Mutational analysis of a minibinder designed against RsbW

The target was the serine-protein kinase RsbW from Eubacteriales, and the sequence used may represent a single domain of the protein. The site comprised a stretch of β-sheet and the helical surface beside it. The binder had 86 residues.

Target sequence: MDGNITYDNVALILPMKREYVSTARLTASSVANRIGFNIDEIEDIKVAVAEVCNIILSKVTNGADQYRVCFDIQGNTLRITFTGENIPFDCFKDSLENEYGLYIMKALMDSVELCNNDDSIVMTKKIGE

Starting binder sequence: GVKKRGVIPEELVDEGKLKELEEEVEKNPQPFIYVDAEPDYAVIYVIFKGDKVSEESKREVREMAEEIAEIIEKEDGISVFISKNN

A model of the two together, with the target as the first chain:
């Protein structure tokens, strides 16, 4: 079993419009449910995903028209990566440090990494006992 | 009960976008769901590299695309089509 090419990886590409935040939230819910998170963990993941989407929509003013949300399953850990062509993720770092949205995300997820590689926001959550 | 979704009219398929998504899958063989929303309708493209994705994974991603389509239809009240060109 050297190939792990199942549904373990899903990429969602969304228009830069607030009405599609619910699409990201439901996709996260579906992925998390299928890999075994409990109801409380699923709600945490949904809130965190919505917060990142809202931050992207509020901070991106350069005319980018879409962003990407990638869901990767790594053992019992869900890794959610937000990226996008022409999205200036590195300029969000200062703004995010001053917003309680980041505080909420870190309270809900096991890790939140902002702009560490200049192209993404990455969150992880491990399935609990 | 299964909700029937209309076959996408050929003229609504953005061939340029489809080509771009197919090129992306060649570089990063993971399933892609792309939402292309218009005022009166939306098209969801489900793209994978067929020989790199199991039939189980294809089914699950298409089920997820159907769930996404239902949300958009419910929230926006527009027709949603899912592309079968992948």
């Amino acid at each position: 079993m050297d190939g792990n090419i199942t549904y373990d990886n899903v990429a969602l590409i969304l228009p830069m419009k607030r009405e599609y935040v619910s699409t990201a939230r439901l996709t996260a819910s579906s992925v998390a449910n299928r890999i075994g998170f409990n109801i409380d963990e699923i709600e945490d993941i949904k809130v965190a995903v919505a917060e990142v989407c809202n931050i992207i929509l509020s901070k991106v003013t350069n005319g980018a028209d879409q962003y990407r949300v990638c869901f990767d399953i790594q053992g019992n850990t869900l890794r959610i990566t937000f990226t996008g062509e022409n999205i200036p993720f590195d300029c969000f770092k200062d703004s995010l440090e001053n917003e309680y949205g980041l505080y909420i995300m870190k309270a809900l997820m096991d890790s939140v990494e902002l702009c560490n590689n200049d192209d993404s926001i990455v969150m992880t959550k491990k399935i609990g006992e | 009960g299964v909700k029937k979704r209309g076959v996408i009219p050929e003229e609504l398929v953005d061939e340029g976008k489809l080509k771009e998504l197919e090129e992306e899958v060649e570089k990063n063989p993971q399933p892609f769901i792309y939402v292309d929303a218009e005022p009166d309708y939306a098209v969801i493209y489900v793209i994978f590299k067929g020989d790199k994705v199991s039939e189980e994974s294809k089914r699950e991603v298409r089920e997820m695309a159907e769930e996404i389509a239902e949300i958009i239809e419910k929230e926006d009240g527009i027709s949603v089509f899912i592309s079968k060109n992948n």

On the target, the strand portion of the site included N9 to P15, Q66, R68, C70 and F71. The helical portion ran from E19 to R34, and D8 and K17 lay in loops. All structures and binding effects described here, however plausible, were predicted and not measured. In each round, a script introduced one or more mutations into the best binder so far, termed the parent.

In round 1, the loop mutation P31I was predicted to disfavor binding to the target. It exchanged a backbone-restricting proline for a branched hydrophobic residue. Neither the starting binder nor the variant could be placed reliably on the target, so contacts offered no explanation, and the mutation was discarded.

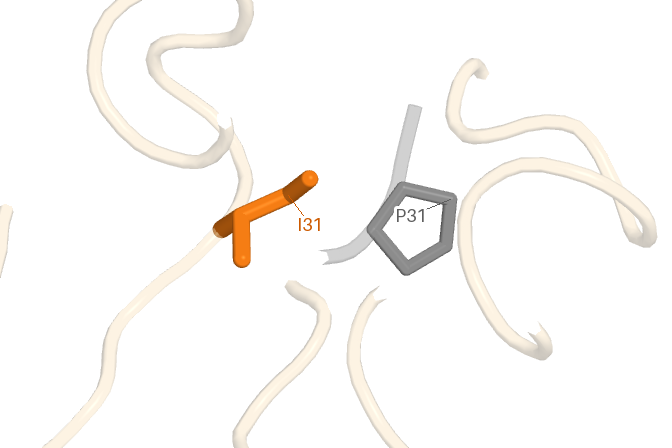
P31I, with the old binder overlaid on the new pose, the old side chain gray and the new one orange; target residues, otherwise blue, are too distant to be drawn. In every panel, a dashed line is a polar contact in that particular model; a bond that most other predictions lack is treated as absent in the text.

In round 2, I33V was predicted to preserve the affinity of the parent. The variant had a defined pose, in which this residue of the binder's first strand formed backbone hydrogen bonds with target A11 and I13 and rested against L12. Such bonds are typical of paired β-strands, but they brought no clear gain here, and the parent was kept.

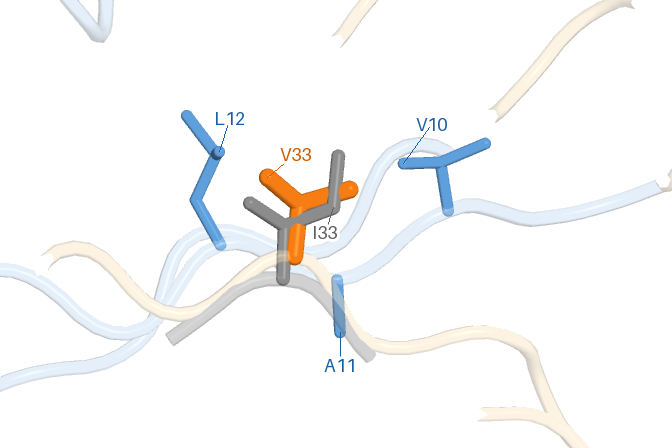
I33V beside target V10, A11 and L12.

Round 3 tested E60L+E63R, and predicted affinity was retained. The mutations removed two acidic side chains from the binder's second helix and introduced a basic one. The binding mode was uncertain both before and after, and the pair was not carried forward.

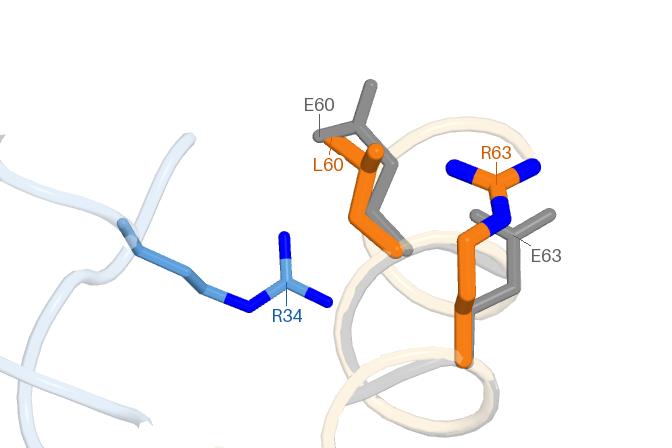
E60L+E63R with target R34, the old binder overlaid on the new pose.

With Q30D, in round 4, the binder was expected to hold the target more loosely. A neutral loop amide became a shorter, negatively charged side chain. Without a dependable pose for either design, the loss could not be traced to a contact, and Q30 stayed in the binder.

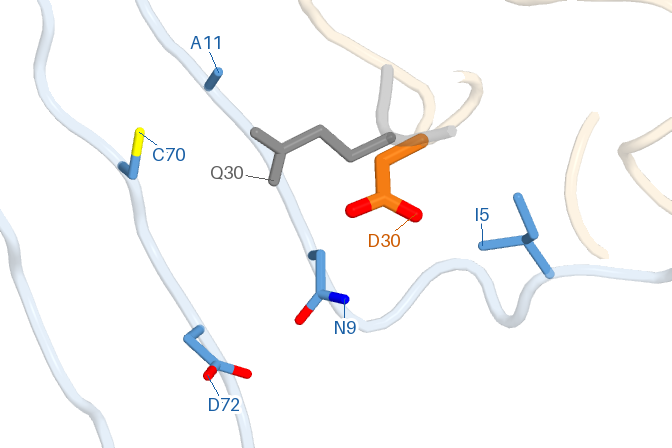
Q30D with target I5, N9, A11, C70 and D72.

In round 5, I68E in the second helix disfavored binding in the prediction and was dropped. Replacing a hydrophobic side chain with a carboxylate can be costly wherever the position is buried, but neither complex was defined well enough to establish that cause.

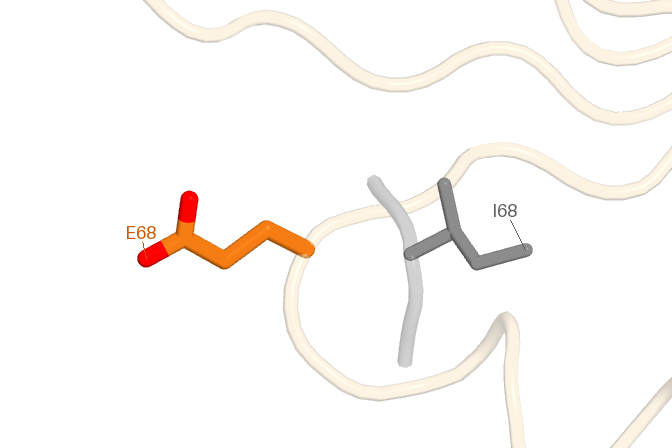
I68E, the old binder overlaid on the new pose, with no target residue near enough to draw.

In round 6, V35S was predicted to reduce affinity relative to the parent. Serine offers less nonpolar surface than valine and is less inclined to form a strand, either of which might have mattered in the binder's first strand. Placement on the target remained unresolved, and valine was kept.

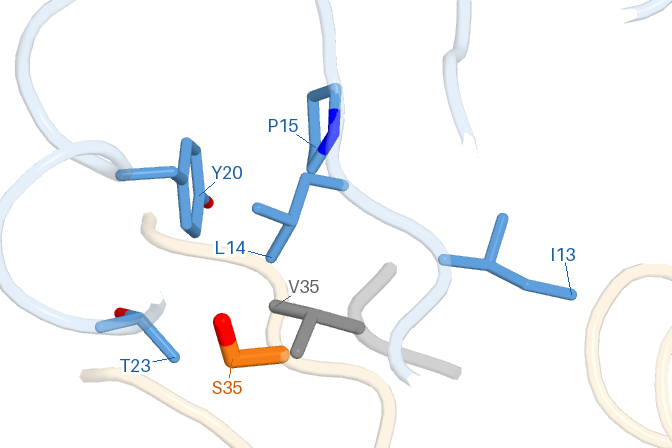
V35S with target I13, L14, P15, Y20 and T23.

Round 7 introduced Q30N, with computed affinity remaining about level. The variant, unlike its parent, could be positioned on the target, and its shorter amide touched target N9 and formed a hydrogen bond with it. This contact gave no evident advantage, so the starting design remained the parent.

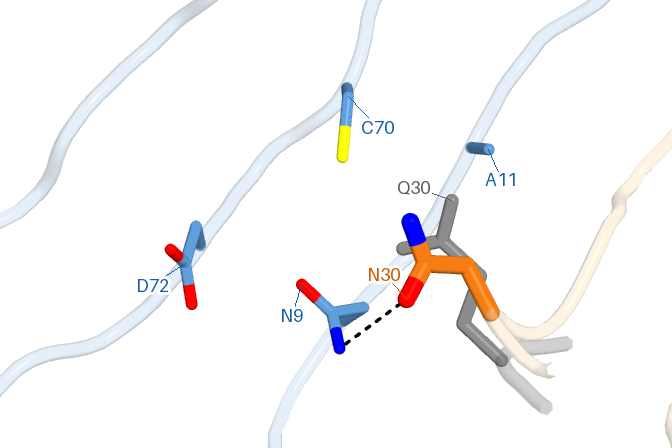
Q30N with target N9, A11, C70 and D72.

Once F32I was introduced in round 8, the binder was predicted to bind far more tightly. Where the parent had lacked a settled binding mode, binder I32 now lay against target I13. Isoleucine is β-branched and well suited to strands, and it may have fitted beside the target strand more readily than the larger phenyl ring. This variant became the parent.

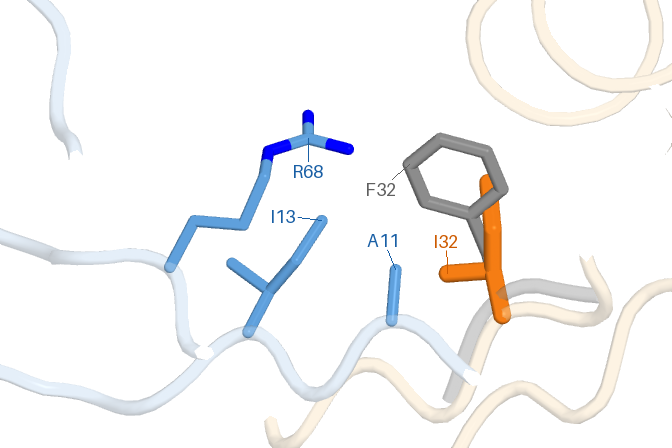
F32I with target A11, I13 and R68.

In round 9, Q30Y+P31L, in the loop preceding the first strand, was predicted to disfavor binding. Binder Q30 had lain along target N9, V10 and A11, whereas tyrosine contacted only N9, including through a backbone hydrogen bond. Leucine kept the proline's backbone bond to target A11, added one to N9 and touched V10. Elsewhere, binder E67 reached target L26, and binder I33 lost target V10. The added backbone bonds thus did not yield a better design. Neither mutation could be blamed individually, and both were discarded.

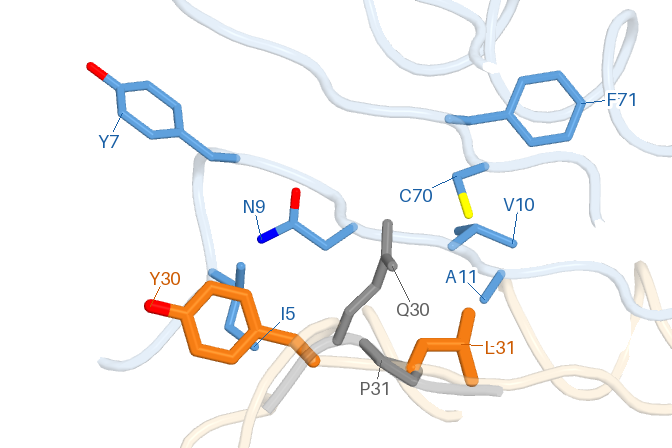
Q30Y+P31L with target residues including N9, V10 and A11.

In round 10, I72Y was predicted to lower affinity. The parent's isoleucine, in the second helix, rested on target Y20. Tyrosine maintained that contact and added packing and a hydrogen bond with target T23. However, the salt bridge from binder E60 to target R34 disappeared, as did the hydrogen bond from binder E75 to target S22. The bulky ring may have shifted the helix, and it was not retained.

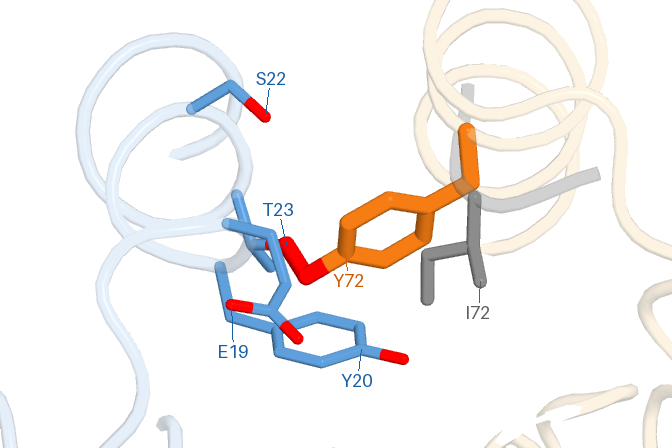
I72Y with target E19, Y20, S22 and T23.

Round 11 tested I72M, and predicted affinity was greatly diminished. Methionine gave up the contact with target Y20 and only grazed T23 and L26. Binder E60 and E75 again lost their polar interactions, and binder I68 parted from target L26. Together with the tyrosine result, this suggested that compact, branched isoleucine seated the helix better than a larger or more flexible side chain. The parent was unchanged.

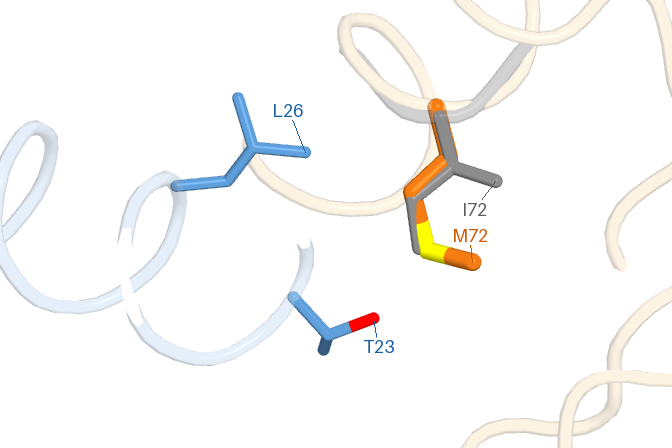
I72M with target T23 and L26, the old binder overlaid on the new pose.

With A37Q, in round 12, the binder was modelled as binding far more loosely. The alanine, in the first strand, had nestled against target P15 and Y20. Glutamine touched Y20 and formed a hydrogen bond with it, but lost P15, while binder I68 lost target L26. The space probably suited a methyl group better than a long polar side chain, and alanine was kept.

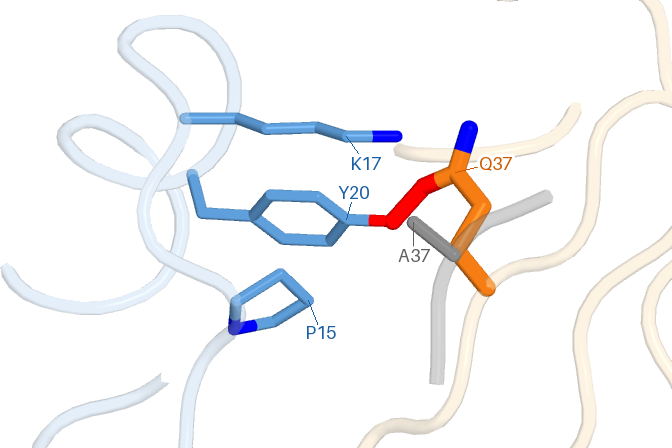
A37Q with target P15, K17 and Y20.

In round 13, V35M in the same strand was predicted to disfavor binding. Valine had made a backbone hydrogen bond with target I13 and packed against L14, P15 and Y20. Methionine retained only Y20 of these and reached T23 instead. Since serine had also fared worse, albeit in an earlier parent, the position appeared to prefer a short, branched hydrophobic residue. The mutation was rejected.

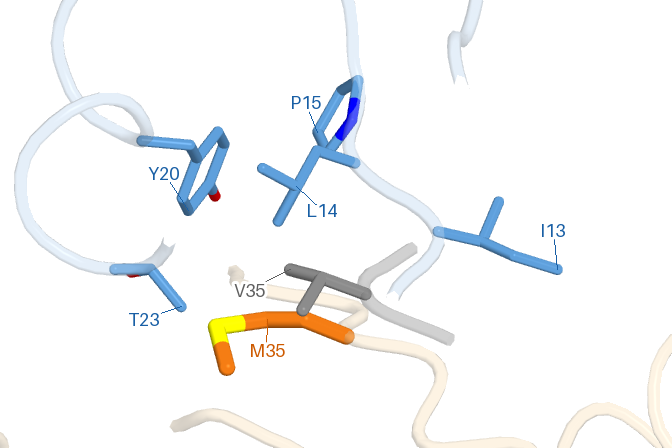
V35M with target I13, L14, P15, Y20 and T23.

In round 14, D76Q was predicted to enhance affinity greatly over the parent. The aspartate, in the second helix, had made only glancing contact with target E19 and Y20. Glutamine packed against both and formed a hydrogen bond with Y20. Its extra methylene plausibly supplied the reach, while its neutral amide avoided placing a negative charge beside target E19. The mutation joined F32I in the new parent.

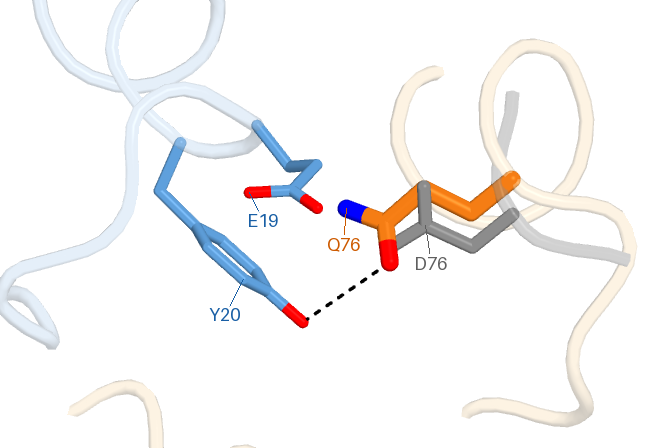
D76Q with target E19 and Y20.

Round 15 repeated Q30N in this background, and predicted affinity was retained. Asparagine still touched target N9 but no longer reached V10 or A11, and binder Y34 lost its hydrogen bond to target Q66. These contacts seemed dispensable in this setting, but with no gain the parent was kept.

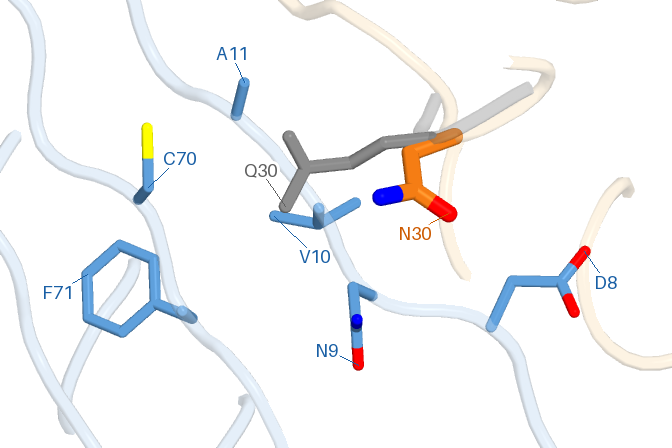
Q30N with target residues including N9, V10 and A11.

Once F48L+I71H was introduced in round 16, the binder was expected to bind more tightly. Binder position 48, in a loop, had no persistent target contact with either side chain. In the second helix, isoleucine had only brushed target S22 and L26, whereas histidine lay against both and formed a hydrogen bond with S22. A polar ring suits a hydroxyl next to a hydrophobic patch, although neither mutation was tested alone and an indirect effect of F48L remained possible. Binder E60 also came near the similarly charged target D8. Both mutations were carried forward.

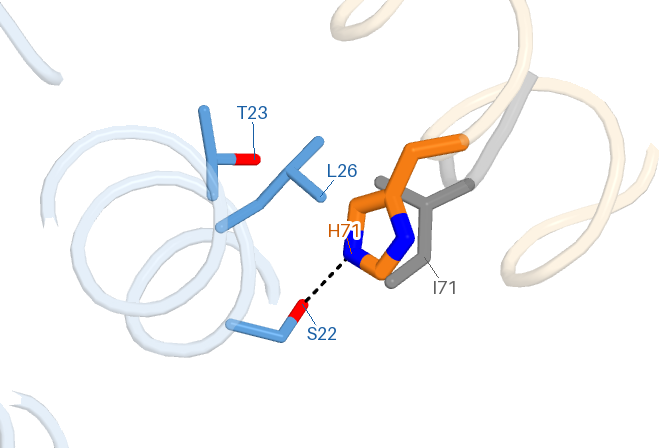
I71H with target S22, T23 and L26.

In round 17, E24D+Q30T was predicted to disfavor binding. Binder residue 24, in the first helix, kept its salt bridge to target R68 despite being shortened. Threonine preserved the glutamine's contacts with target N9, V10 and A11 and added a hydrogen bond to N9. The contacts did not explain the decline, and the pair was discarded.

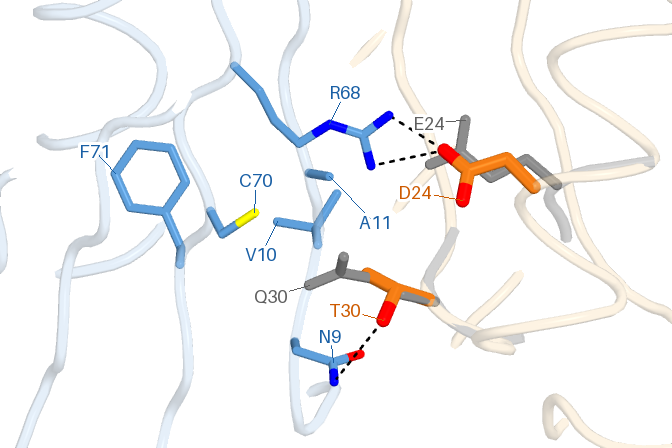
E24D+Q30T with target residues including N9, V10, A11 and R68.

In round 18, Q30S was predicted to preserve affinity. Serine exchanged the packing along target N9, V10 and A11 for a hydrogen bond to N9, and binder E60 no longer sat near target D8. As with asparagine, a smaller neutral polar residue appeared tolerable without being an improvement, and glutamine stayed.

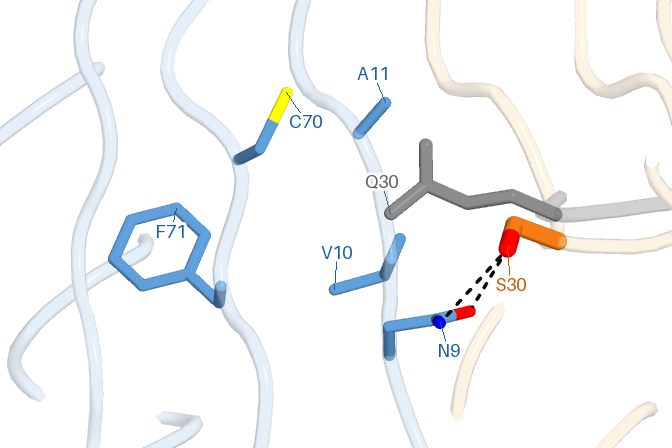
Q30S with target N9, V10, A11, C70 and F71.

Round 19 tested I78V, and computed affinity was diminished. The isoleucine, in a binder loop, had lightly touched target Y20, whereas valine made no lasting target contact. Binder Y34 gained packing against target Q66, and binder E60 was no longer close to target D8, neither of which suggested a penalty. The missing carbon may have helped enclose target Y20 or support the binder's own fold, but the evidence was thin. The mutation was not adopted.

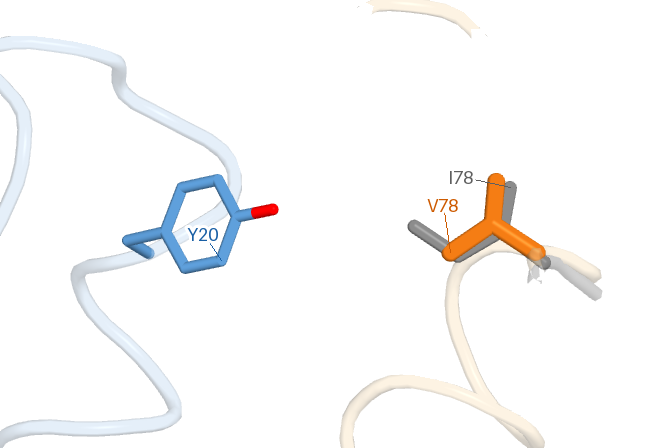
I78V with target Y20.

The best design overall was that of round 16, carrying F32I+F48L+I71H+D76Q. It was predicted to bind far better than the starting design, and its interface was modelled with confidence.

Final binder sequence: GVKKRGVIPEELVDEGKLKELEEEVEKNPQPIIYVDAEPDYAVIYVILKGDKVSEESKREVREMAEEIAEHIEKEQGISVFISKNN

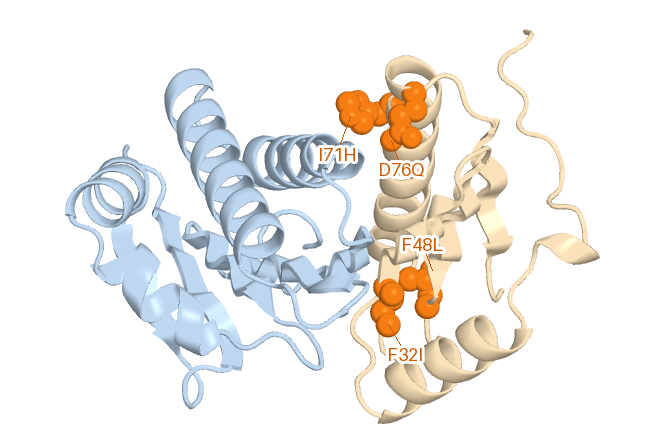
The final complex, with the target pale blue, the binder pale orange and the side chains that differ from the start shown as orange spheres.

Taken together, the predictions favored a binder that paired a strand with the target's sheet and laid a helix across the neighboring helical surface. Binder P31, I33 and V35 supplied the backbone hydrogen bonds to target A11 and I13. The preferred side chains along this strand were mostly compact and hydrophobic: isoleucine at 32 against target I13, isoleucine at 33 against V10 and L12 (valine was comparable in the starting design), valine at 35 against L14, P15 and Y20, and alanine at 37 against P15 and Y20. Binder Y34 also rested on target I13 and formed a hydrogen bond with Q66. At binder position 30, neutral polar glutamine, asparagine and serine performed similarly.

On the binder's second helix, the predictions favored isoleucine at 72 and glutamine at 76, both meeting target Y20, with isoleucine kept at nearby position 78. Histidine at 71, introduced together with leucine at 48, matched target S22 and L26. Hydrophobic binder M64 and I68 covered target V31 and T23, respectively, while acidic binder E24 and E60 formed salt bridges with target R68 and R34, although the value of those bridges was not isolated.

The predictions argued against phenylalanine at binder position 32, serine or methionine at 35, a long polar side chain at 37, tyrosine or methionine at 72, shortening at 78, and the acidic residues examined at 30, 68 and 76. Several poorer variants gained a hydrogen bond, so new polar contacts appeared most promising where they left the existing strand pairing and hydrophobic fit intact.